Nanobody recognition of a charged helical surface

Charged side chains on a protein surface are already well served by water, and a binder must repay the cost of displacing it. The site considered here, on 4a-hydroxytetrahydrobiopterin dehydratase from Nitrobacteraceae, sets acidic and aromatic groups along a helix, beside loops of mixed charge. The problem is where to meet charge with charge and where to offer a nonpolar surface.

The target, possibly one domain of the enzyme: MAFEALFAKDLAKDLDKTPASLDELRTRVFYALQRHPLCRQVEFDIVSTPRTRRTNWTVSLHSVQPGALWTAHEIVADIQEAYELAAAA

The starting nanobody: EVQLVESGGGLVQAGESLRLSCAASGSIFSIYNMGWYRQPPGKQREGVAAIFFDETIKYAESVKGRFAISKANAKNTVYLQMNSLRPEDTAVYYCKVKRRGQTYWGQGTQVTVSS

Predicted structure:
């Protein structure tokens, strides 16, 4: 099996995320949290991180009721798998 | 397709320990979102411990300090070390794996803690 073909397939898989602006990520996280009754009062900030293998952004969660923390992390993780923070144009 | 193989459940006395394992197979790609859930008798399934996509680890409050989740990335395997077990930890424990929007559940393993 050609090294380049396997490497390209793995790289494309790891880079298979949709680029999104800061405002788009904020909107997606906000509405995803709003859909879950336990998370409607959660406040957050989008925080960029040094690029790693998995994600270049995360959230800082505020005003999280104890029962909502697990669900909020699940929601954010799903978005992190699908979207990455785009560089400024 | 991802297939999950669970092991490590059983019957133990209160205060004892168990270690659960869940190996994901059938994919040549790494899996990063893995966790453990449990369903106590007559109750809804609840989260126990998870390693999320950004490597954040979370525990249910009822198990903090007693349970430890870990994974071996090279083996696509997640572990749950369960210490100081209590009768209320009795449940069917399920492995969950999430990859590219798809959720996979194991068949479950029974953990029973007698007083």
């Amino acid at each position: 099996m050609a090294f380049e073909a396997l490497f390209a397939k793995d790289l494309a898989k790891d880079l298979d995320k949709t680029p999104a602006s800061l405002d788009e990520l904020r909107t997606r996280v906000f509405y995803a949290l709003q859909r879950h009754p336990l998370c409607r009062q959660v406040e957050f900030d989008i925080v960029s991180t040094p690029r790693t293998r998995r994600t270049n952004w995360t959230v800082s969660l505020h005003s999280v009721q104890p029962g909502a923390l697990w669900t909020a992390h699940e929601i954010v993780a799903d978005i992190q798998e699908a979207y990455e923070l785009a560089a400024a144009a | 397709e991802v297939q999950l193989v669970e092991s490590g459940g059983g019957l133990v006395q209160a205060g004892e320990s168990l270690r659960l394992s869940c190996a994901a197979s059938g994919s040549i790609f790494s899996i990063y979102n893995m966790g453990w859930y449990r369903q106590p008798p007559g109750k809804q399934r609840e989260g126990v411990a998870a390693i999320f996509f950004d490597e954040t680890i979370k525990y249910a409050e009822s198990v903090k300090g007693r349970f430890a989740i870990s994974k071996a990335n090279a083996k696509n395997t997640v572990y749950l070390q369960m210490n100081s077990l209590r009768p209320e930890d009795t449940a069917v424990y399920y492995c969950k794996v999430k990859r590219r929007g798809q959720t996979y559940w194991g068949q479950g393993t029974q953990v029973t803690v007698s007083s």

Nothing here is measured: structures and binding effects alike are computational predictions. Numbering runs sequentially along each chain rather than by an antibody scheme. Every substitution is in the binder, and each step is compared with the working design, the best found so far.

At the outset, the binder's framework Tyr37 and its CDR2 loop cover target Trp70 and His73, while its CDR3 lysines pair with target Glu74 and Asp78.

The first step, p.Phe53Leu in CDR2, is a predicted improvement. The phenylalanine touches target Lys17, Arg54, Ala77, Gln80 and Glu81; leucine gives up Lys17 and Ala77 and adds Thr55. Binder Tyr32 also gains a hydrogen bond to target Glu81. A smaller nonpolar group may fit more easily among these largely polar neighbours. Leu53 enters the working design.

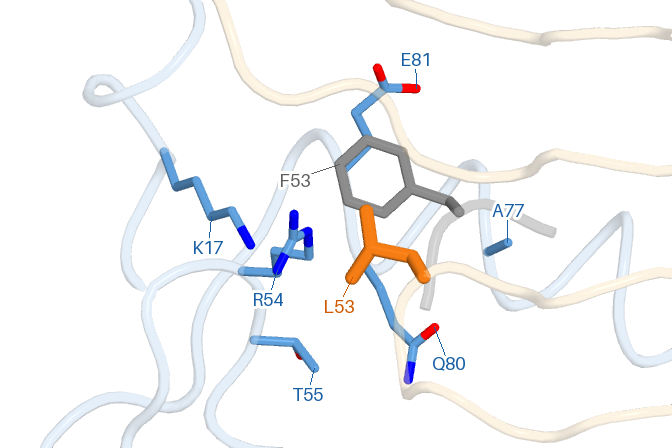
The p.Phe53Leu substitution near target Arg54, Gln80 and Glu81, with the old side chain gray, the new one orange and target residues blue. Here and below, any dashes link polar atoms that lie close in one sampled model; the text follows the consensus of the predictions, so the two can differ.

Relative to the working design, p.Phe29Asn in CDR1 with p.Arg100Trp in CDR3 is predicted to bind about the same. Position 29 trades contact with target Asp10 for a hydrogen bond to target Arg54. Trp100 keeps the arginine's contact with target Lys13 and its backbone hydrogen bond to target Glu81, against which it now also rests. The exchanges appear to balance, and neither is kept.

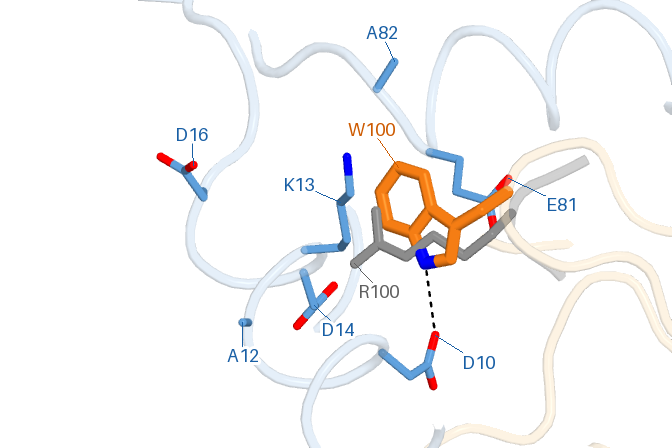
The p.Arg100Trp substitution near target Lys13 and Glu81.

With p.Leu53Asp, the modelled complex is looser. Aspartate forms a salt bridge with target Arg54, but gives up leucine's packing and lies close to the like charge of target Glu81, which loses its bond to binder Tyr32. A position flanked by both charges seems better served by a neutral group, and Leu53 stays.

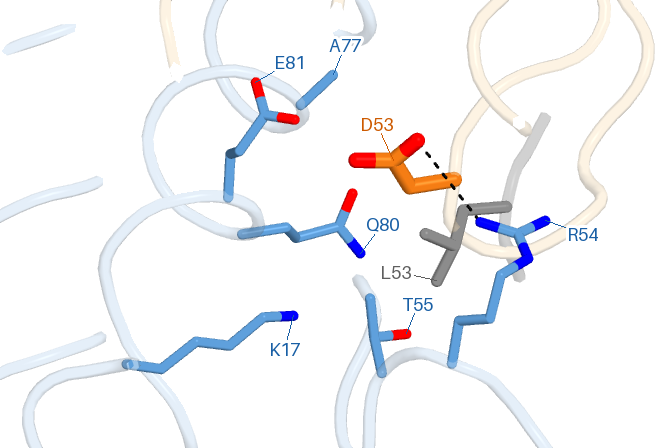
The p.Leu53Asp substitution with target Arg54 and Glu81.

The CDR2 pair p.Asp54Ile and p.Glu55Trp is expected to weaken the complex. Binder Asp54 hydrogen-bonds to target Thr58 and lies against target Gln80, whereas binder Glu55 only grazes target Arg54. The variant cannot be placed reliably, so its contacts are unknown. Losing the hydrogen bond or adding bulk could be responsible, and the pair is dropped.

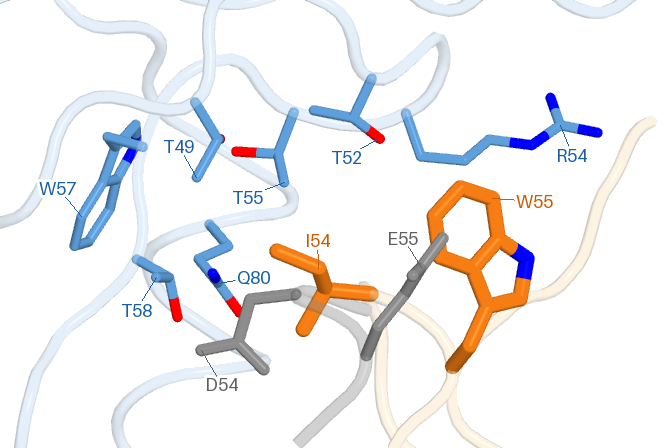
The p.Asp54Ile and p.Glu55Trp substitutions near target Arg54, Thr58 and Gln80.

Combining p.Lys58Leu in CDR2 with p.Lys98Arg in CDR3 brings a large predicted improvement. Lys58 lies on target Trp70 and His73; leucine covers both and reaches Leu69, with no charge to strip of water. Arg98 preserves the salt bridge to target Asp78 and adds packing against that residue and target Glu74. Either could drive the gain, which comes despite loss of the bond from binder Tyr32 to target Glu81. Both are carried forward.

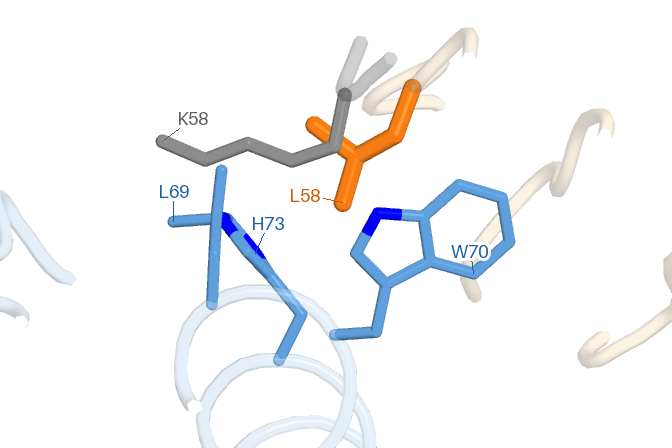
The p.Lys58Leu substitution with target Leu69, Trp70 and His73.

Against this new working design, p.Asn33Val in CDR1 with p.Arg100Asn is predicted to bind similarly. Asn33 only brushes target Ala77 and Glu81, and valine only Ala77. Position 100 holds target Glu81 through its backbone, which asparagine supplies as well as arginine does. The pair is not adopted.

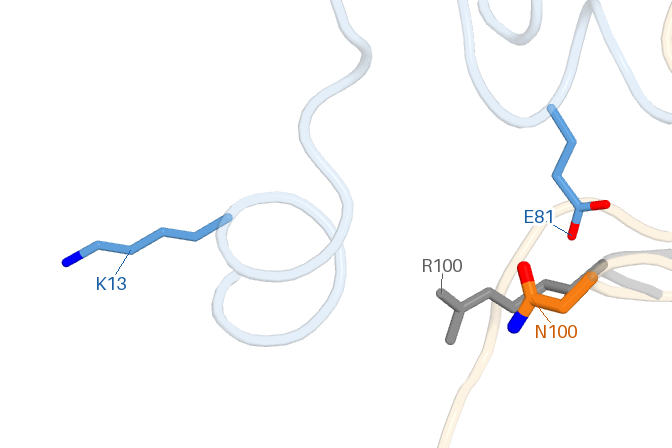
The p.Arg100Asn substitution near target Lys13 and Glu81.

The variant bearing p.Ile28Ala in CDR1 and p.Lys96Arg in CDR3 is computed to be on a par with the working design. Neither residue at 28 has a lasting contact, and either base at 96 pairs with target Glu74. An added hydrogen bond from binder Tyr37 to target Trp70 brings no evident benefit, and the working design stands.

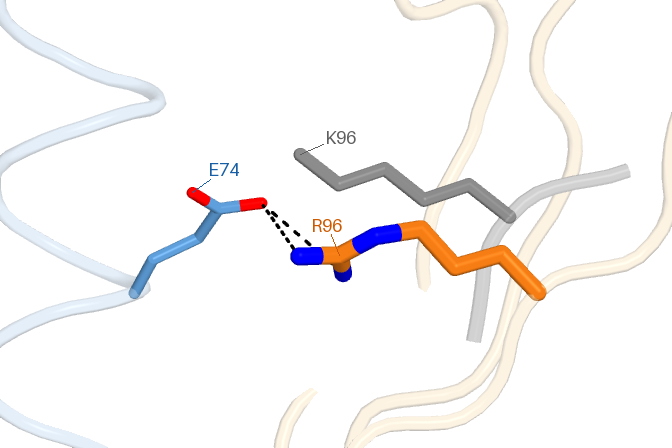
The p.Lys96Arg substitution with target Glu74.

Together, p.Ser30Arg in CDR1 and p.Arg100Asn are expected to strengthen the complex. Ser30 scarcely reaches target Asp14, but Arg30 and nearby Ile28 both form main-chain hydrogen bonds with the backbone of target Lys13. Binder Tyr32 gains contact with target Leu15, and binder Asn33 bonds to target Glu81, which position 100 still holds through its backbone. The gain may reflect a reseating of CDR1, since the new bond at 30 does not use the arginine's charge. Neither substitution is tested alone, and both are kept.

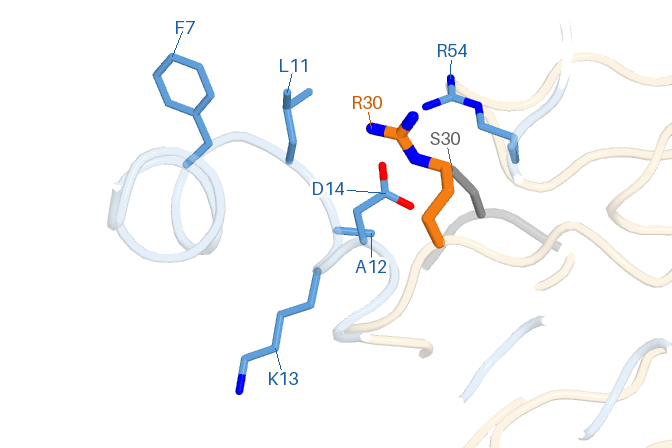
The p.Ser30Arg substitution near target Lys13, Asp14 and Arg54.

Next, p.Tyr32Ser in CDR1 with p.Glu55Gly is a predicted impairment. Tyrosine bonds to target Asp14 and Arg54 and lies against Leu15; serine instead meets target Ala77 and Glu81 and bonds to Asp78. CDR1 loses its backbone bonds to target Lys13. Glycine gives up only faint contacts with target Thr52 and Arg53, but may make CDR2 more flexible. Both are discarded.

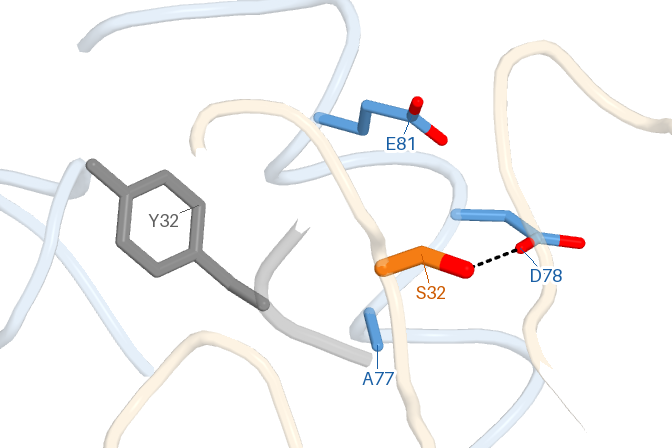
The p.Tyr32Ser substitution near target Ala77, Asp78 and Glu81, with the old binder laid onto the new pose.

When p.Tyr32Ser is paired with p.Ile31Phe, also in CDR1, predicted binding is about that of the working design. Serine again moves to the helix, and the backbone bonds to target Lys13 again disappear. Here, however, the backbones of binder Phe29 and Phe31 bond to target Arg54, where Ile31 had no stable contact, and binder Asn33 bonds to target Glu74. This alternative arrangement may compensate, but it is not adopted.

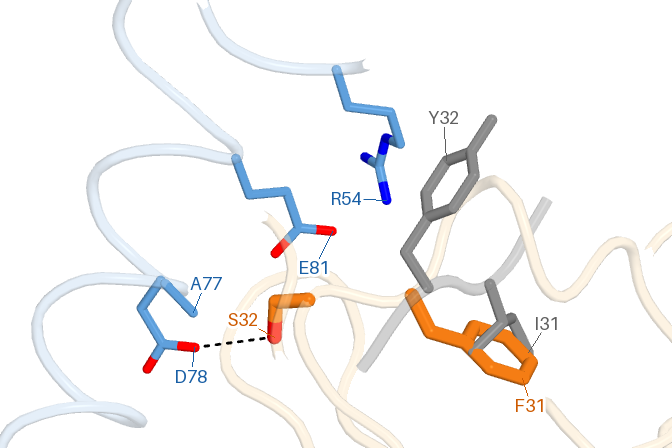
The p.Tyr32Ser and p.Ile31Phe substitutions near target Arg54, Asp78 and Glu81, with the old binder laid onto the new pose.

With p.Ile31Phe and p.Asn33Val, the modelled affinity is again comparable. Phe31 makes its backbone bond to target Arg54, while valine cannot keep the hydrogen bond to target Glu81. The binder shifts, and its Tyr32 exchanges target Asp14 and Leu15 for Ala77 and Asp78. Gains seem to offset losses, and the working design is unchanged.

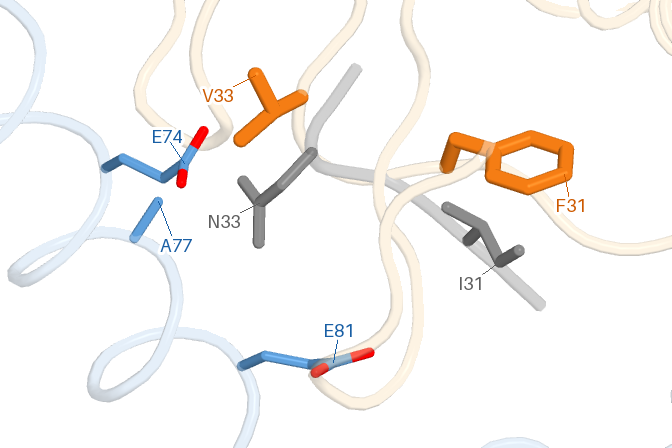
The p.Ile31Phe and p.Asn33Val substitutions with target Glu74, Ala77 and Glu81.

On its own, p.Phe29Ala is expected to weaken the complex. The ring rests on target Lys13, whereas alanine holds no contact. Both CDR1 backbone bonds to that lysine go too, as does the bond from binder Asn33 to target Glu81. Phe29 is retained and probably braces the present loop arrangement, which had not formed when asparagine was tolerated here.

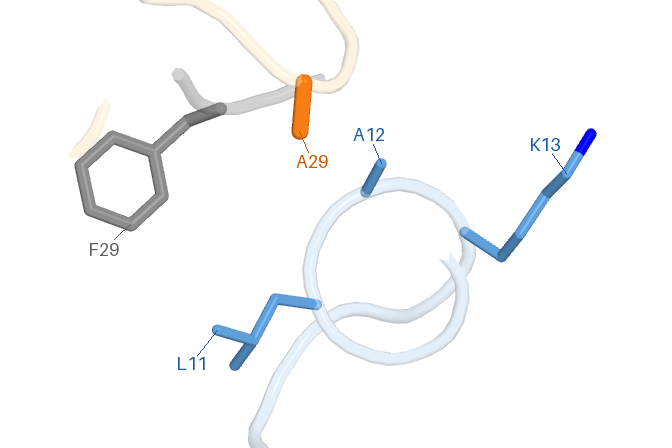
The p.Phe29Ala substitution near target Leu11, Ala12 and Lys13.

The pair p.Ile28Leu and p.Ile31Phe is a predicted setback. Ile28 packs against target Lys13 and bonds to its backbone; leucine merely skims target Phe3 and Asp10. Phe31 finds no partner this time, and binder Arg30 also loses target Lys13. New salt bridges from binder Arg99 to target Asp10 and Asp14 apparently fail to compensate, so neither substitution is kept.

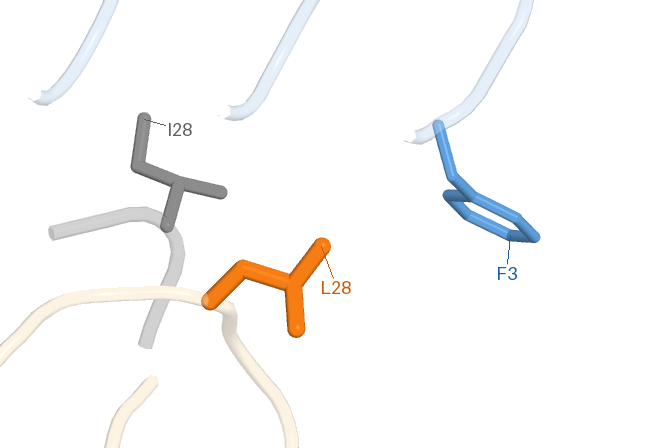
The p.Ile28Leu substitution near target Phe3, with the old binder laid onto the new pose.

Relative to the working design, p.Phe52Pro in CDR2 with p.Arg98Glu is predicted to bind far worse. Phe52 covers target His73 and Glu74, and Arg98 pairs with target Asp78. No dependable placement emerges for the variant. Proline removes the ring and constrains the backbone, while glutamate would face an acidic helix; either could be damaging, and both are rejected.

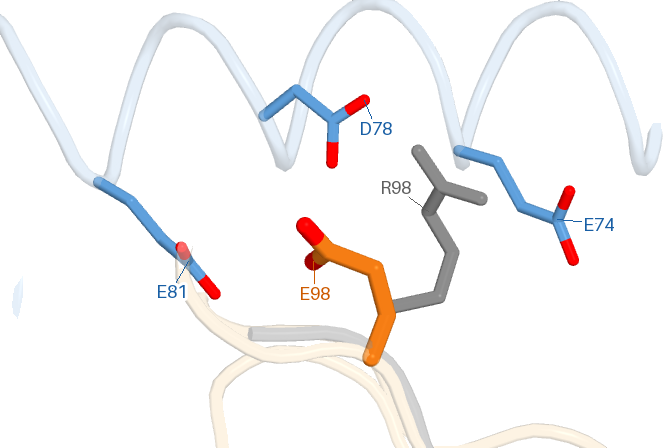
The p.Arg98Glu substitution near target Glu74, Asp78 and Glu81, with the variant laid onto the earlier design's pose.

The variant carrying p.Phe29Ser and p.Glu55Gly is computed to be looser. Serine exchanges the ring's packing on target Lys13 for a glancing contact with target Asp14, and glycine has no steady partner. The same CDR1 bonds vanish as with alanine at 29, suggesting a shared cause, although glycine may contribute. The pair is set aside.

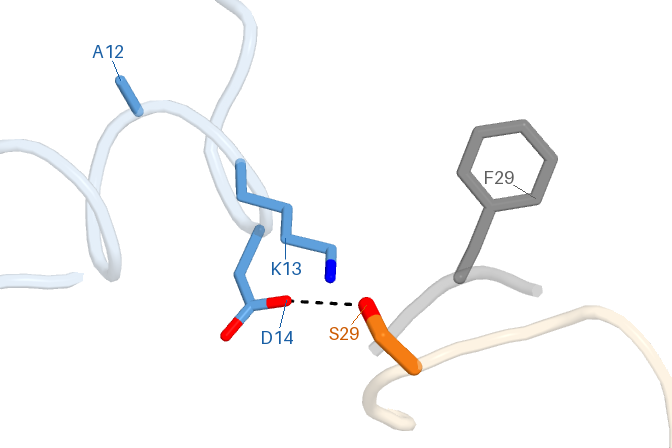
The p.Phe29Ser substitution near target Ala12, Lys13 and Asp14.

The combination of p.Asn33Ser and p.Leu58Phe is expected to weaken the complex greatly. Serine loses the hydrogen bond to target Glu81, and binder Tyr32 and Leu53 both lose target Leu15. Phe58 touches target Leu69, Trp70 and His73, just as leucine does. The contacts do not explain so large a drop; the bigger ring may fit poorly, but it is not tested alone. Neither is kept.

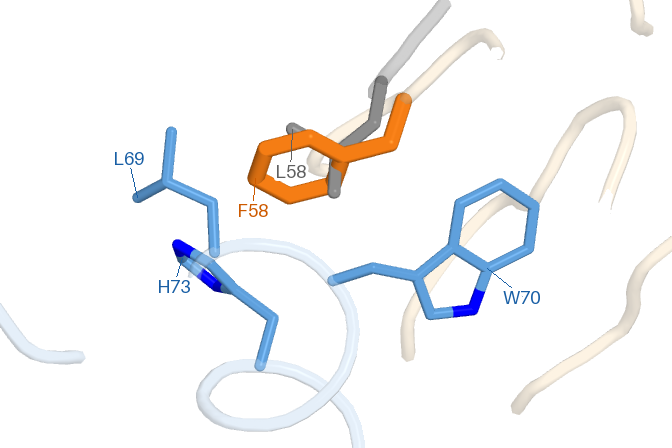
The p.Leu58Phe substitution with target Leu69, Trp70 and His73.

Pairing p.Ile28Lys with p.Asp54Gln gives a predicted impairment. Lys28 keeps the backbone bond to target Lys13 but not the packing. Binder Asp54 hydrogen-bonds to target Thr58 and Gln80 and, through its backbone, to target Arg53; glutamine makes only marginal contacts. The longer side chain plausibly misses this polar network, though Lys28 may share the cost. Both are dropped.

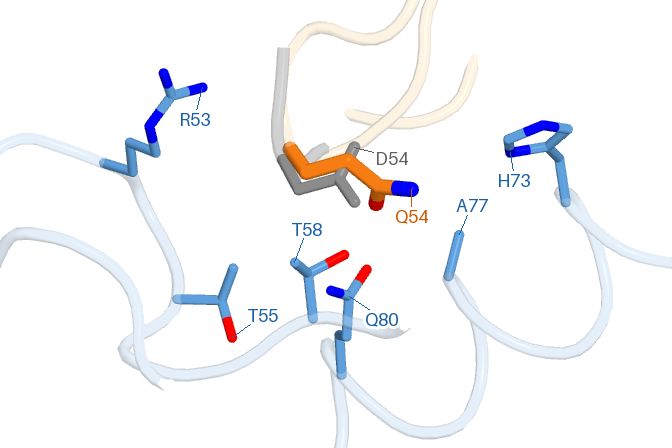
The p.Asp54Gln substitution near target Arg53, Thr58 and Gln80.

Compared with the working design, p.Asn33Gly with p.Leu53Ile is predicted to bind worse. Glycine forfeits the bond to target Glu81, and isoleucine trades target Leu15 for Thr55 and Ala77. CDR1 loses its backbone bonds to target Lys13, and binder Tyr32 its bond to target Asp14. Since valine is tolerated at 33, glycine's flexibility or isoleucine's branching may matter more than the missing Glu81 bond. The working design stands.

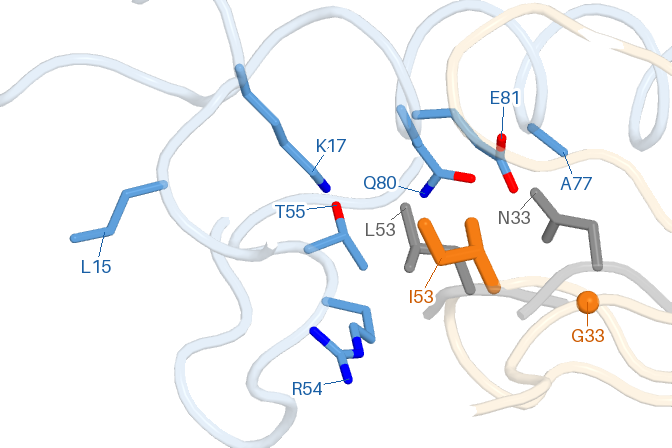
The p.Leu53Ile and p.Asn33Gly substitutions near target Leu15, Arg54 and Glu81.

The best design overall therefore carries p.Ser30Arg, p.Phe53Leu, p.Lys58Leu, p.Lys98Arg and p.Arg100Asn. It is predicted to bind far better than the starting nanobody, with a confidently modelled interface.

Its sequence: EVQLVESGGGLVQAGESLRLSCAASGSIFRIYNMGWYRQPPGKQREGVAAIFLDETILYAESVKGRFAISKANAKNTVYLQMNSLRPEDTAVYYCKVRRNGQTYWGQGTQVTVSS

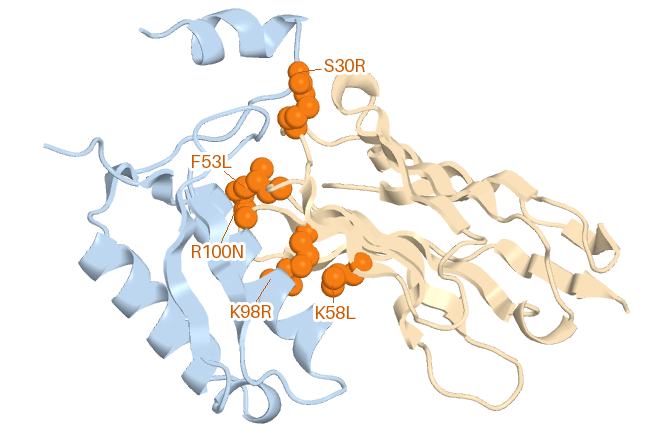
The final complex, with the target pale blue, the binder pale orange and side chains that differ from the start shown as orange spheres.

The predictions favor a binder that covers target Leu69, Trp70 and His73 with nonpolar surface, supplied by Leu58, Ala50, Tyr37 and Phe52. Target Glu74, Asp78 and Glu81 are met by positive charge: lysine or arginine at binder position 96, Arg98 and Arg99. Binder position 53, between opposite charges, does best with leucine, and position 54 with a short hydrogen-bonding aspartate facing target Thr58 and Gln80. In CDR1, the favored arrangement uses Ile28, Phe29 and Arg30 to hold target Lys13, and Tyr32 to bridge the target's loops. Position 100 works through its backbone and accepts varied side chains.

The clearest things to avoid are an acid at binder position 53 and trimming Phe29 to alanine once CDR1 is seated. On the less certain evidence of paired substitutions, the predictions also disfavor an acid at 98, proline at 52, phenylalanine at 58, glycine at 33 or 55, and replacement of Asp54.